# Design review: a nanobody against a bacterial HPr domain-containing protein

The binder covers a surface made of the target's C-terminal helix, the neighboring N-terminal strand and the loops that follow them. The target is a bacterial HPr domain-containing protein, and this face of it mixes charged side chains with nonpolar patches. All structures and binding outcomes here are computed predictions, not experimental measurements.

Target sequence: MKFSRKVIIPNELGLHARSAAKIAQLAEEARSNVFIVKDGQEANATSILDVMALYCPCGTEVLVKIADPGDLEVLNRIVGLIEIGFGES

Starting nanobody sequence: DVQLVESGGGLVQAGGSLRLSCAASGFTFSRIGMYWGRQAPGKGREWVSGISFDGFVTAYASSVKGRFTISRDNAKNTLYLQMNNLKPEDTALYYCAKINPGGRELFYWGQGTQVTVSS

This is the structural model for those sequences.
């Protein structure tokens, strides 16, 4: 069972306040904790400030991780949102 | 080797429709997001639409939203763009793209397929 997935940040602005907020909105739908991980540093995906503190510019590889396998759909949606660059160019 | 081959372009009257295809090979298509971009004569390349690896998350540039639909068939390694209610300003060379990790450029782009919309 897959609890995490790697994804590269494709948008020019990277993970900034608005993109972190979109991640947080999806993560709030999870049954349990969702994390964004960069180089071993974890941020709770529901915390806009903690996600921004990771400092993930364009081209950064991150890991999206769930604590409960029942949250696989949330994992896939967050990965998908990142893949499309949060709808940004 | 990665290949992205676009097809389905052509000449169409304003108000018409076209469906573009992008055949992908050389990577695991179902594991990554895919994108359409376009370049009109004398302009820079413009992002048009994106779709997540599993097809459930999509986004569109405001200029095409409501008229274009991105989709993918992971069993056939093919990306699609359904273009309806085409306008002369949609005239461009249309490219599919994928992220290019570790490369000098963030995206790998196909060769493109020409769409020409006459008034």
């Amino acid at each position: 069972m897959k609890f995490s997935r790697k994804v590269i940040i494709p948008n020019e602005l990277g993970l900034h306040a608005r993109s972190a907020a979109k991640i947080a909105q999806l993560a709030e739908e999870a049954r349990s904790n969702v994390f964004i991980v960069k180089d071993g540093q974890e941020a709770n995906a529901t915390s806009i400030l903690d996600v921004m503190a990771l400092y993930c510019p364009c081209g950064t590889e991150v890991l999206v991780k769930i604590a409960d396998p029942g949250d696989l759909e949330v994992l896939n949606r967050i990965v998908g949102l990142i893949e499309i660059g949060f709808g940004e160019s | 080797d990665v290949q992205l081959v676009e097809s389905g372009g052509g000449l169409v009257q304003a108000g018409g429709s076209l469906r573009l295809s992008c055949a992908a090979s050389g990577f695991t298509f179902s594991r990554i997001g895919m994108y359409w971009g376009r370049q009109a004569p004398g302009k820079g390349r413009e992002w048009v639409s994106g779709i997540s690896f599993d097809g459930f998350v999509t986004a569109y540039a405001s200029s095409v939203k409501g008229r274009f639909t991105i989709s993918r068939d992971n069993a056939k390694n093919t990306l699609y763009l359904q273009m309806n209610n085409l306008k002369p300003e949609d005239t461009a060379l249309y490219y599919c793209a994928k992220i290019n990790p570790g490369g000098r450029e963030l995206f790998y782009w196909g060769q493109g397929t020409q769409v020409t919309v006459s008034s």

Residues are numbered sequentially along each chain, not by an antibody scheme. The target's helix presents N76, R77, V79, G80, L81, E83 and I84, its strand presents R5 and I8, and its loops add P10, G87 and S89. Each mutant is made from the best design so far, and a mutation is carried forward only where stated.

## CDR3 and CDR1 across the strand and helix

The first mutant changes P to L at position 101 in CDR3, where the proline rests against the target's I8. Set against the starting design, it is predicted to be a far weaker binder. No reliable bound arrangement emerges for it. Proline restricts the backbone, so it may hold CDR3 in a shape that the more flexible leucine cannot maintain.

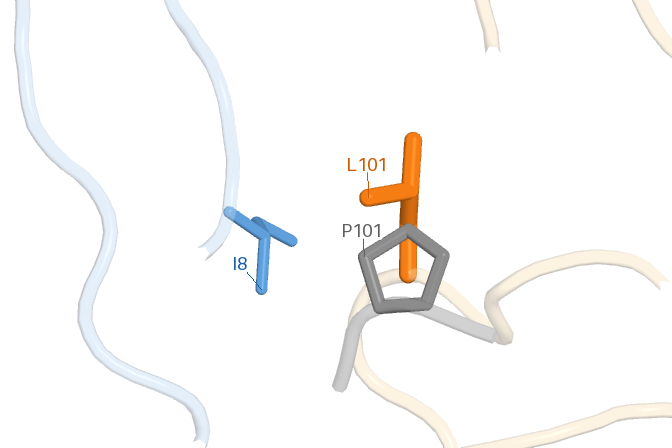
P to L at binder position 101 beside target I8, with the old side chain in gray, the new one in orange and the target in blue. Throughout, dashed lines are the polar contacts of just the one model drawn; the description keeps to bonds found in a majority of the models.

In CDR1, G to H at position 33 replaces a glycine whose backbone hydrogen-bonds to the target's E83. Built from the starting design, this mutant is computed to be much the weaker of the two. Its placement on the target is uncertain. A backbone hydrogen bond requires a close approach, which probably leaves no room for a histidine ring.

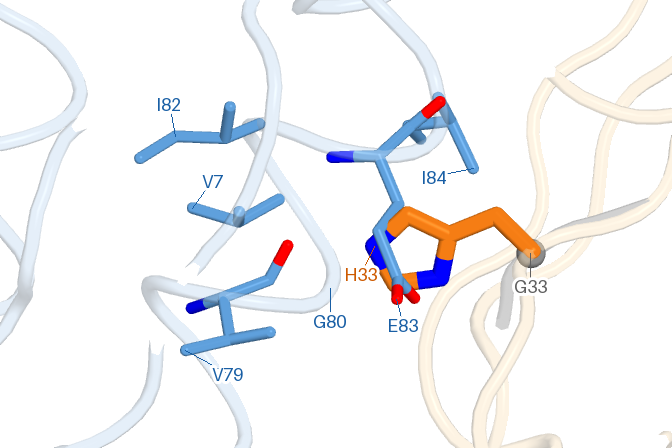
G to H at binder position 33, laid onto the earlier design's pose, with target V7, V79, G80, I82, E83 and I84.

F to L at position 107 alters a CDR3 residue that only grazes the target's P10. The prediction is that this weakens binding. The mutant has no dependable pose, and so light a contact does not readily explain the loss. The aromatic ring may help support CDR3 itself.

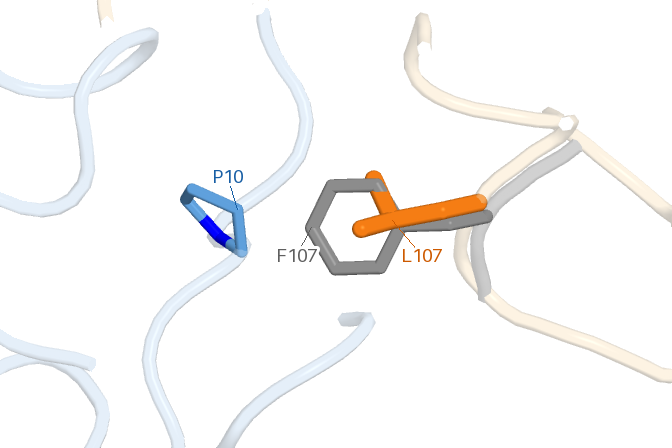
F to L at binder position 107, with target P10.

R to K at position 31 changes a CDR1 residue that makes a backbone hydrogen bond to the target's R5. Carrying lysine, the binder is expected to attach about as firmly as before, and the mutation is not kept. The hydrogen bond remains, and the lysine lies near the target's K2, which is also positive. Exchanging one positive side chain for another likely leaves the electrostatics much the same.

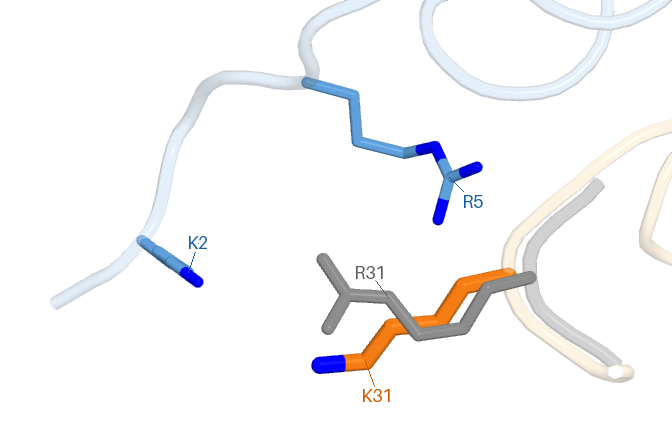
R to K at binder position 31, with target K2 and R5.

R to E at position 31 replaces the same arginine, with its backbone bond to target R5. In predicted binding, this is an improvement, and the mutant becomes the best design so far. The backbone bond persists, while the binder's framework residue W47 loses its contact with target G87. Glutamate forms no modelled salt bridge, but a negative charge plausibly suits the surroundings of target K2 and R5 better than either arginine or lysine does.

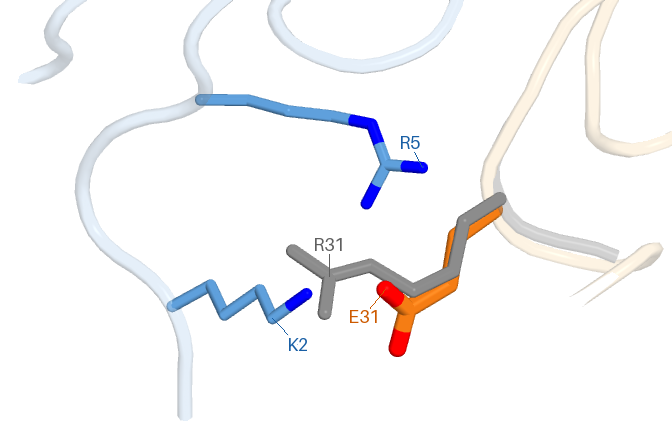
R to E at binder position 31, with target K2 and R5.

## CDR2 along the helix

With E31 in place in the binder, S to N at position 52 changes a serine that sits against the target's G80. This mutation appears strongly unfavorable to computed binding. The prediction does not settle on a bound position. Glycine leaves a flat spot on the helix that a small residue can approach closely, and asparagine is probably too large for that gap.

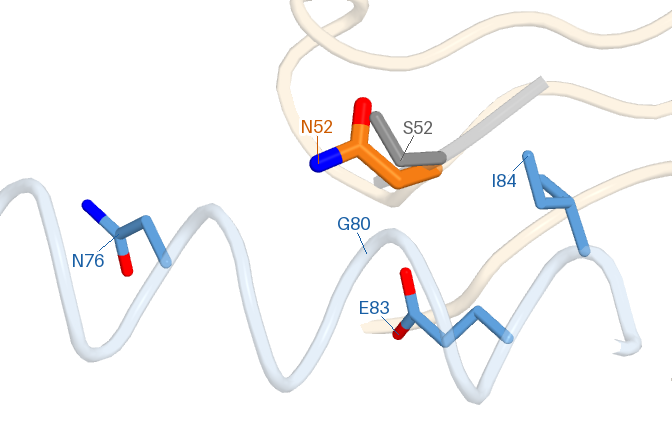
S to N at binder position 52, with target N76, G80, E83 and I84.

A to L at position 59 replaces an alanine in contact with the target's I84. Compared with the best design so far, the mutant is a far weaker binder in the prediction. The leucine's contacts cannot be assigned with any certainty. Although a nonpolar group suits isoleucine chemically, alanine's methyl may already fill the available space.

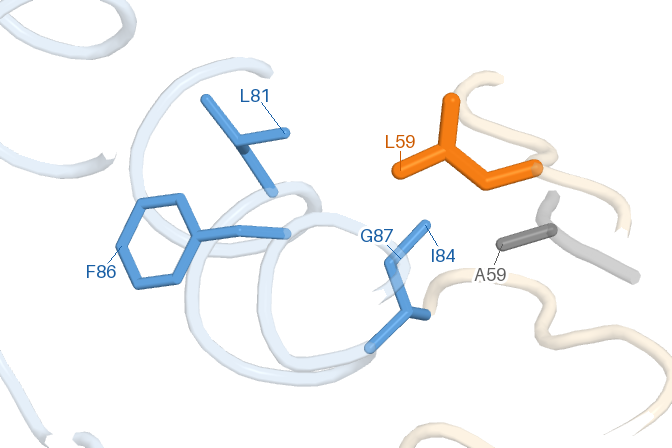
A to L at binder position 59, with target L81, I84, F86 and G87.

G to Y at position 50 puts an aromatic side chain where glycine makes only glancing contact with target I84. Made from the best design so far, this mutant is predicted to be the weaker binder by a wide margin. No trustworthy complex results. The ring would likely crowd either the target's helix or the binder's own neighboring side chains.

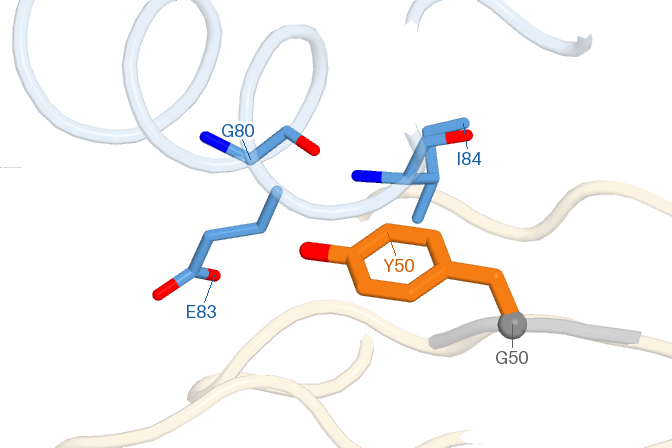
G to Y at binder position 50, laid onto the earlier design's pose, with target G80, E83 and I84.

G to L at position 50 puts an aliphatic side chain at the same spot, on the fringe of target I84. The expectation is that it greatly weakens binding. Again the bound arrangement is unresolved. With both tyrosine and leucine disfavored, the likely problem is added bulk, although a need for glycine's backbone freedom would also fit.

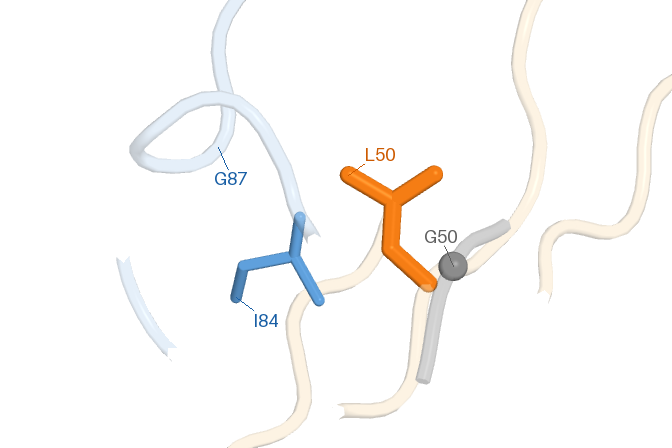
G to L at binder position 50, with target I84 and G87.

V to L at position 57 changes a valine that lies against target G80 and I84. With leucine there, the binder is predicted to attach far more firmly, and this mutant, which retains E31, becomes the best design so far. Leucine keeps both contacts and also reaches target L81. Elsewhere, binder F56 gains a contact with target R77, and binder I99 loses one with target P10. The longer side chain probably covers the helix's nonpolar patch more fully, and the other changes suggest a small shift in how the binder sits.

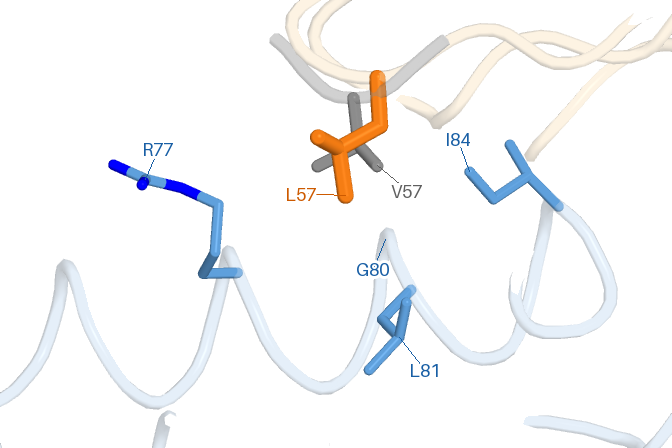
V to L at binder position 57, with target R77, G80, L81 and I84.

F to Y at position 53 adds a hydroxyl to a ring that nestles among target R5, N76, V79 and E83, at a residue whose backbone also hydrogen-bonds to that E83. For modelled binding, this is a large step backward from the best design so far. The mutant cannot be placed reliably on the target. The site between strand and helix may fit phenylalanine so closely that a hydroxyl finds neither room nor a hydrogen-bond partner.

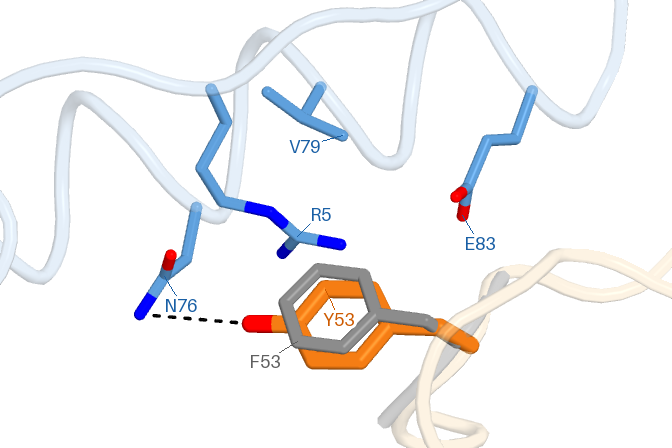
F to Y at binder position 53, with target R5, N76, V79 and E83.

## Around the target's P10, R77 and E83

In CDR3, L to A at position 106 shortens a side chain that leans on target P10. Placed in the best design so far, it appears highly unfavorable to predicted binding. No well-defined pose remains. Alanine probably cannot reach the proline ring, which would remove a nonpolar contact at this end of the interface.

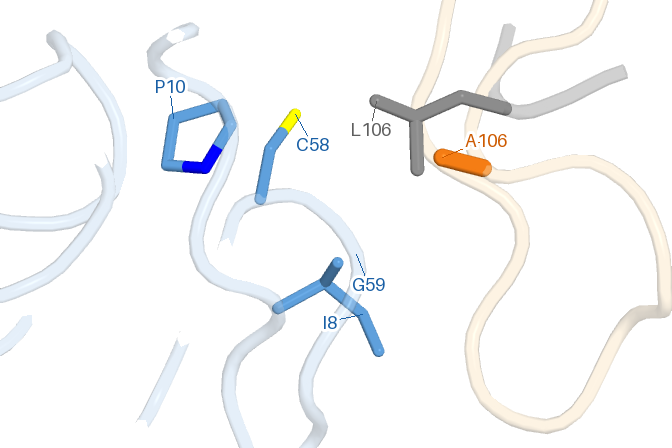
L to A at binder position 106, with target I8, P10, C58 and G59.

In CDR2, F to W at position 56 enlarges the ring that lies against target R77. Set beside the best design so far, the mutant is computed to be a weaker binder. Tryptophan still touches the same arginine, so the contacts do not explain the difference. The larger ring may be harder to accommodate while reaching no new partner.

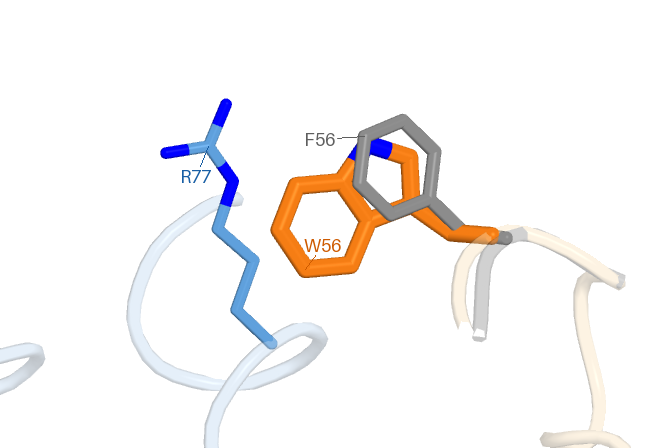
F to W at binder position 56, with target R77.

In CDR1, I to R at position 32 replaces an isoleucine that just brushes target E83. Derived from the best design so far, the mutant is predicted to be the weaker of the pair. Arginine also makes only marginal contact with that glutamate, and no salt bridge appears despite their opposite charges. Isoleucine may serve mainly to stabilize CDR1, a role that a long, charged side chain would fill less well.

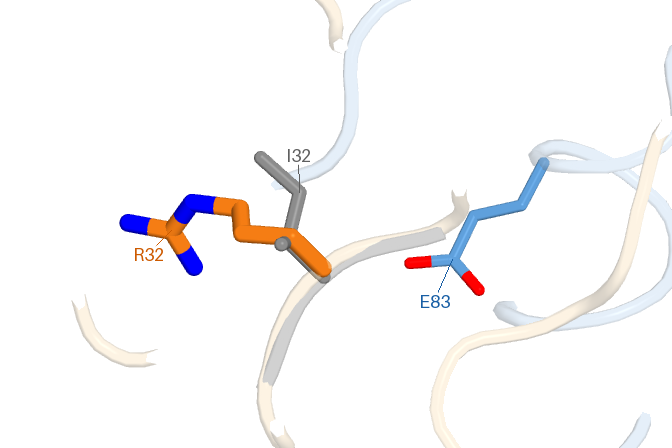
I to R at binder position 32, with target E83.

F to S at position 107 puts a small polar residue in place of the CDR3 ring that skims target P10. This is expected to weaken binding sharply. The mutant's position on the target is left in doubt. Serine's predicted loss is larger than leucine's, though the two are made in different backgrounds. That order fits the idea that nonpolar bulk here supports the loop, with leucine supplying some of it and serine almost none.

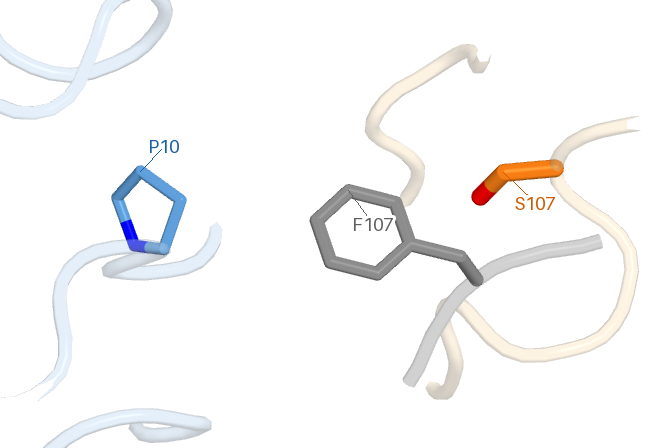
F to S at binder position 107, with target P10.

F to Q at position 53 substitutes a flexible amide for the CDR2 ring that contacts target R5, N76, V79 and E83. Carrying glutamine, the binder is predicted to hold the target far less firmly. No convincing bound structure is obtained. Taken with the tyrosine mutant, this suggests that the site favors a wholly nonpolar side chain of about phenylalanine's size, even though several surrounding target residues have polar tips.

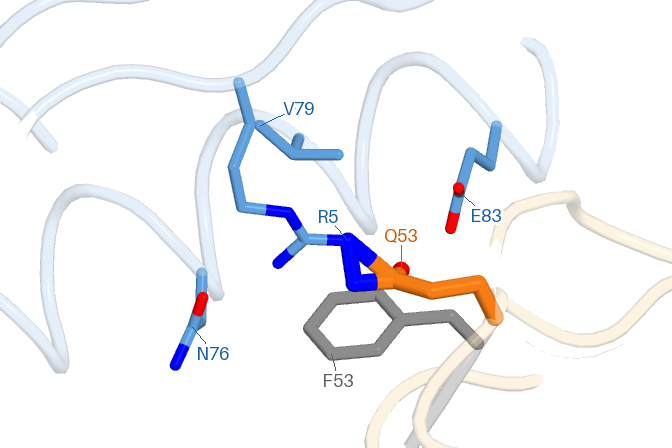
F to Q at binder position 53, with target R5, N76, V79 and E83.

## The interface as a whole

The best design overall carries two mutations, R to E at position 31 and V to L at position 57. It is predicted to bind far better than the starting design, and its modelled interface is well defined.

Final nanobody sequence: DVQLVESGGGLVQAGGSLRLSCAASGFTFSEIGMYWGRQAPGKGREWVSGISFDGFLTAYASSVKGRFTISRDNAKNTLYLQMNNLKPEDTALYYCAKINPGGRELFYWGQGTQVTVSS

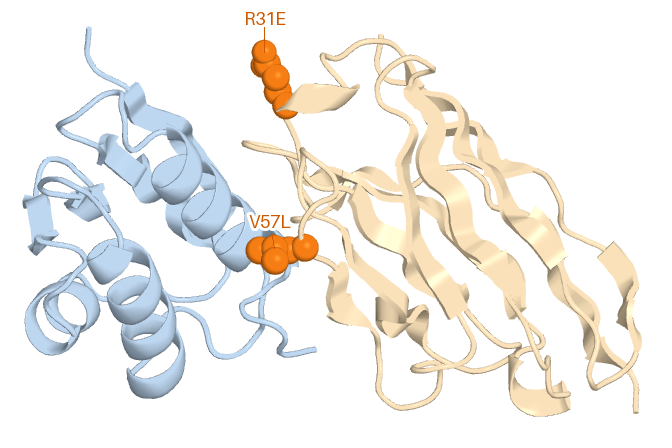
The whole final complex, with the target in pale blue, the binder in pale orange and the side chains that differ from the start as orange spheres.

In the modelled complex, the target's E83 is the polar hub. It hydrogen-bonds to the backbones of binder G33 and F53, while its own backbone bonds to binder Y35. Binder F53 spans strand and helix, and binder S52, F56, L57 and A59 line the helix. In CDR3, I99 and P101 cover target I8 and L106 covers target P10, while framework W47 meets target S89. Binder positions 35, 47 and 99 are not varied, so their preferences remain open.

The predictions favor a binder that stays small where it approaches the helix, with G33, G50, S52 and A59, and that uses leucine at position 57 to reach target G80, L81 and I84. They favor phenylalanine at binder positions 53 and 56, and glutamate at position 31 near the target's positive K2 and R5. They also favor keeping binder P101 and L106 against the target, along with I32 and F107, which probably support the loops. They argue against adding bulk at the small positions or at 56, introducing polar groups at 53, placing arginine at 32, and trimming the nonpolar side chains at 106 and 107.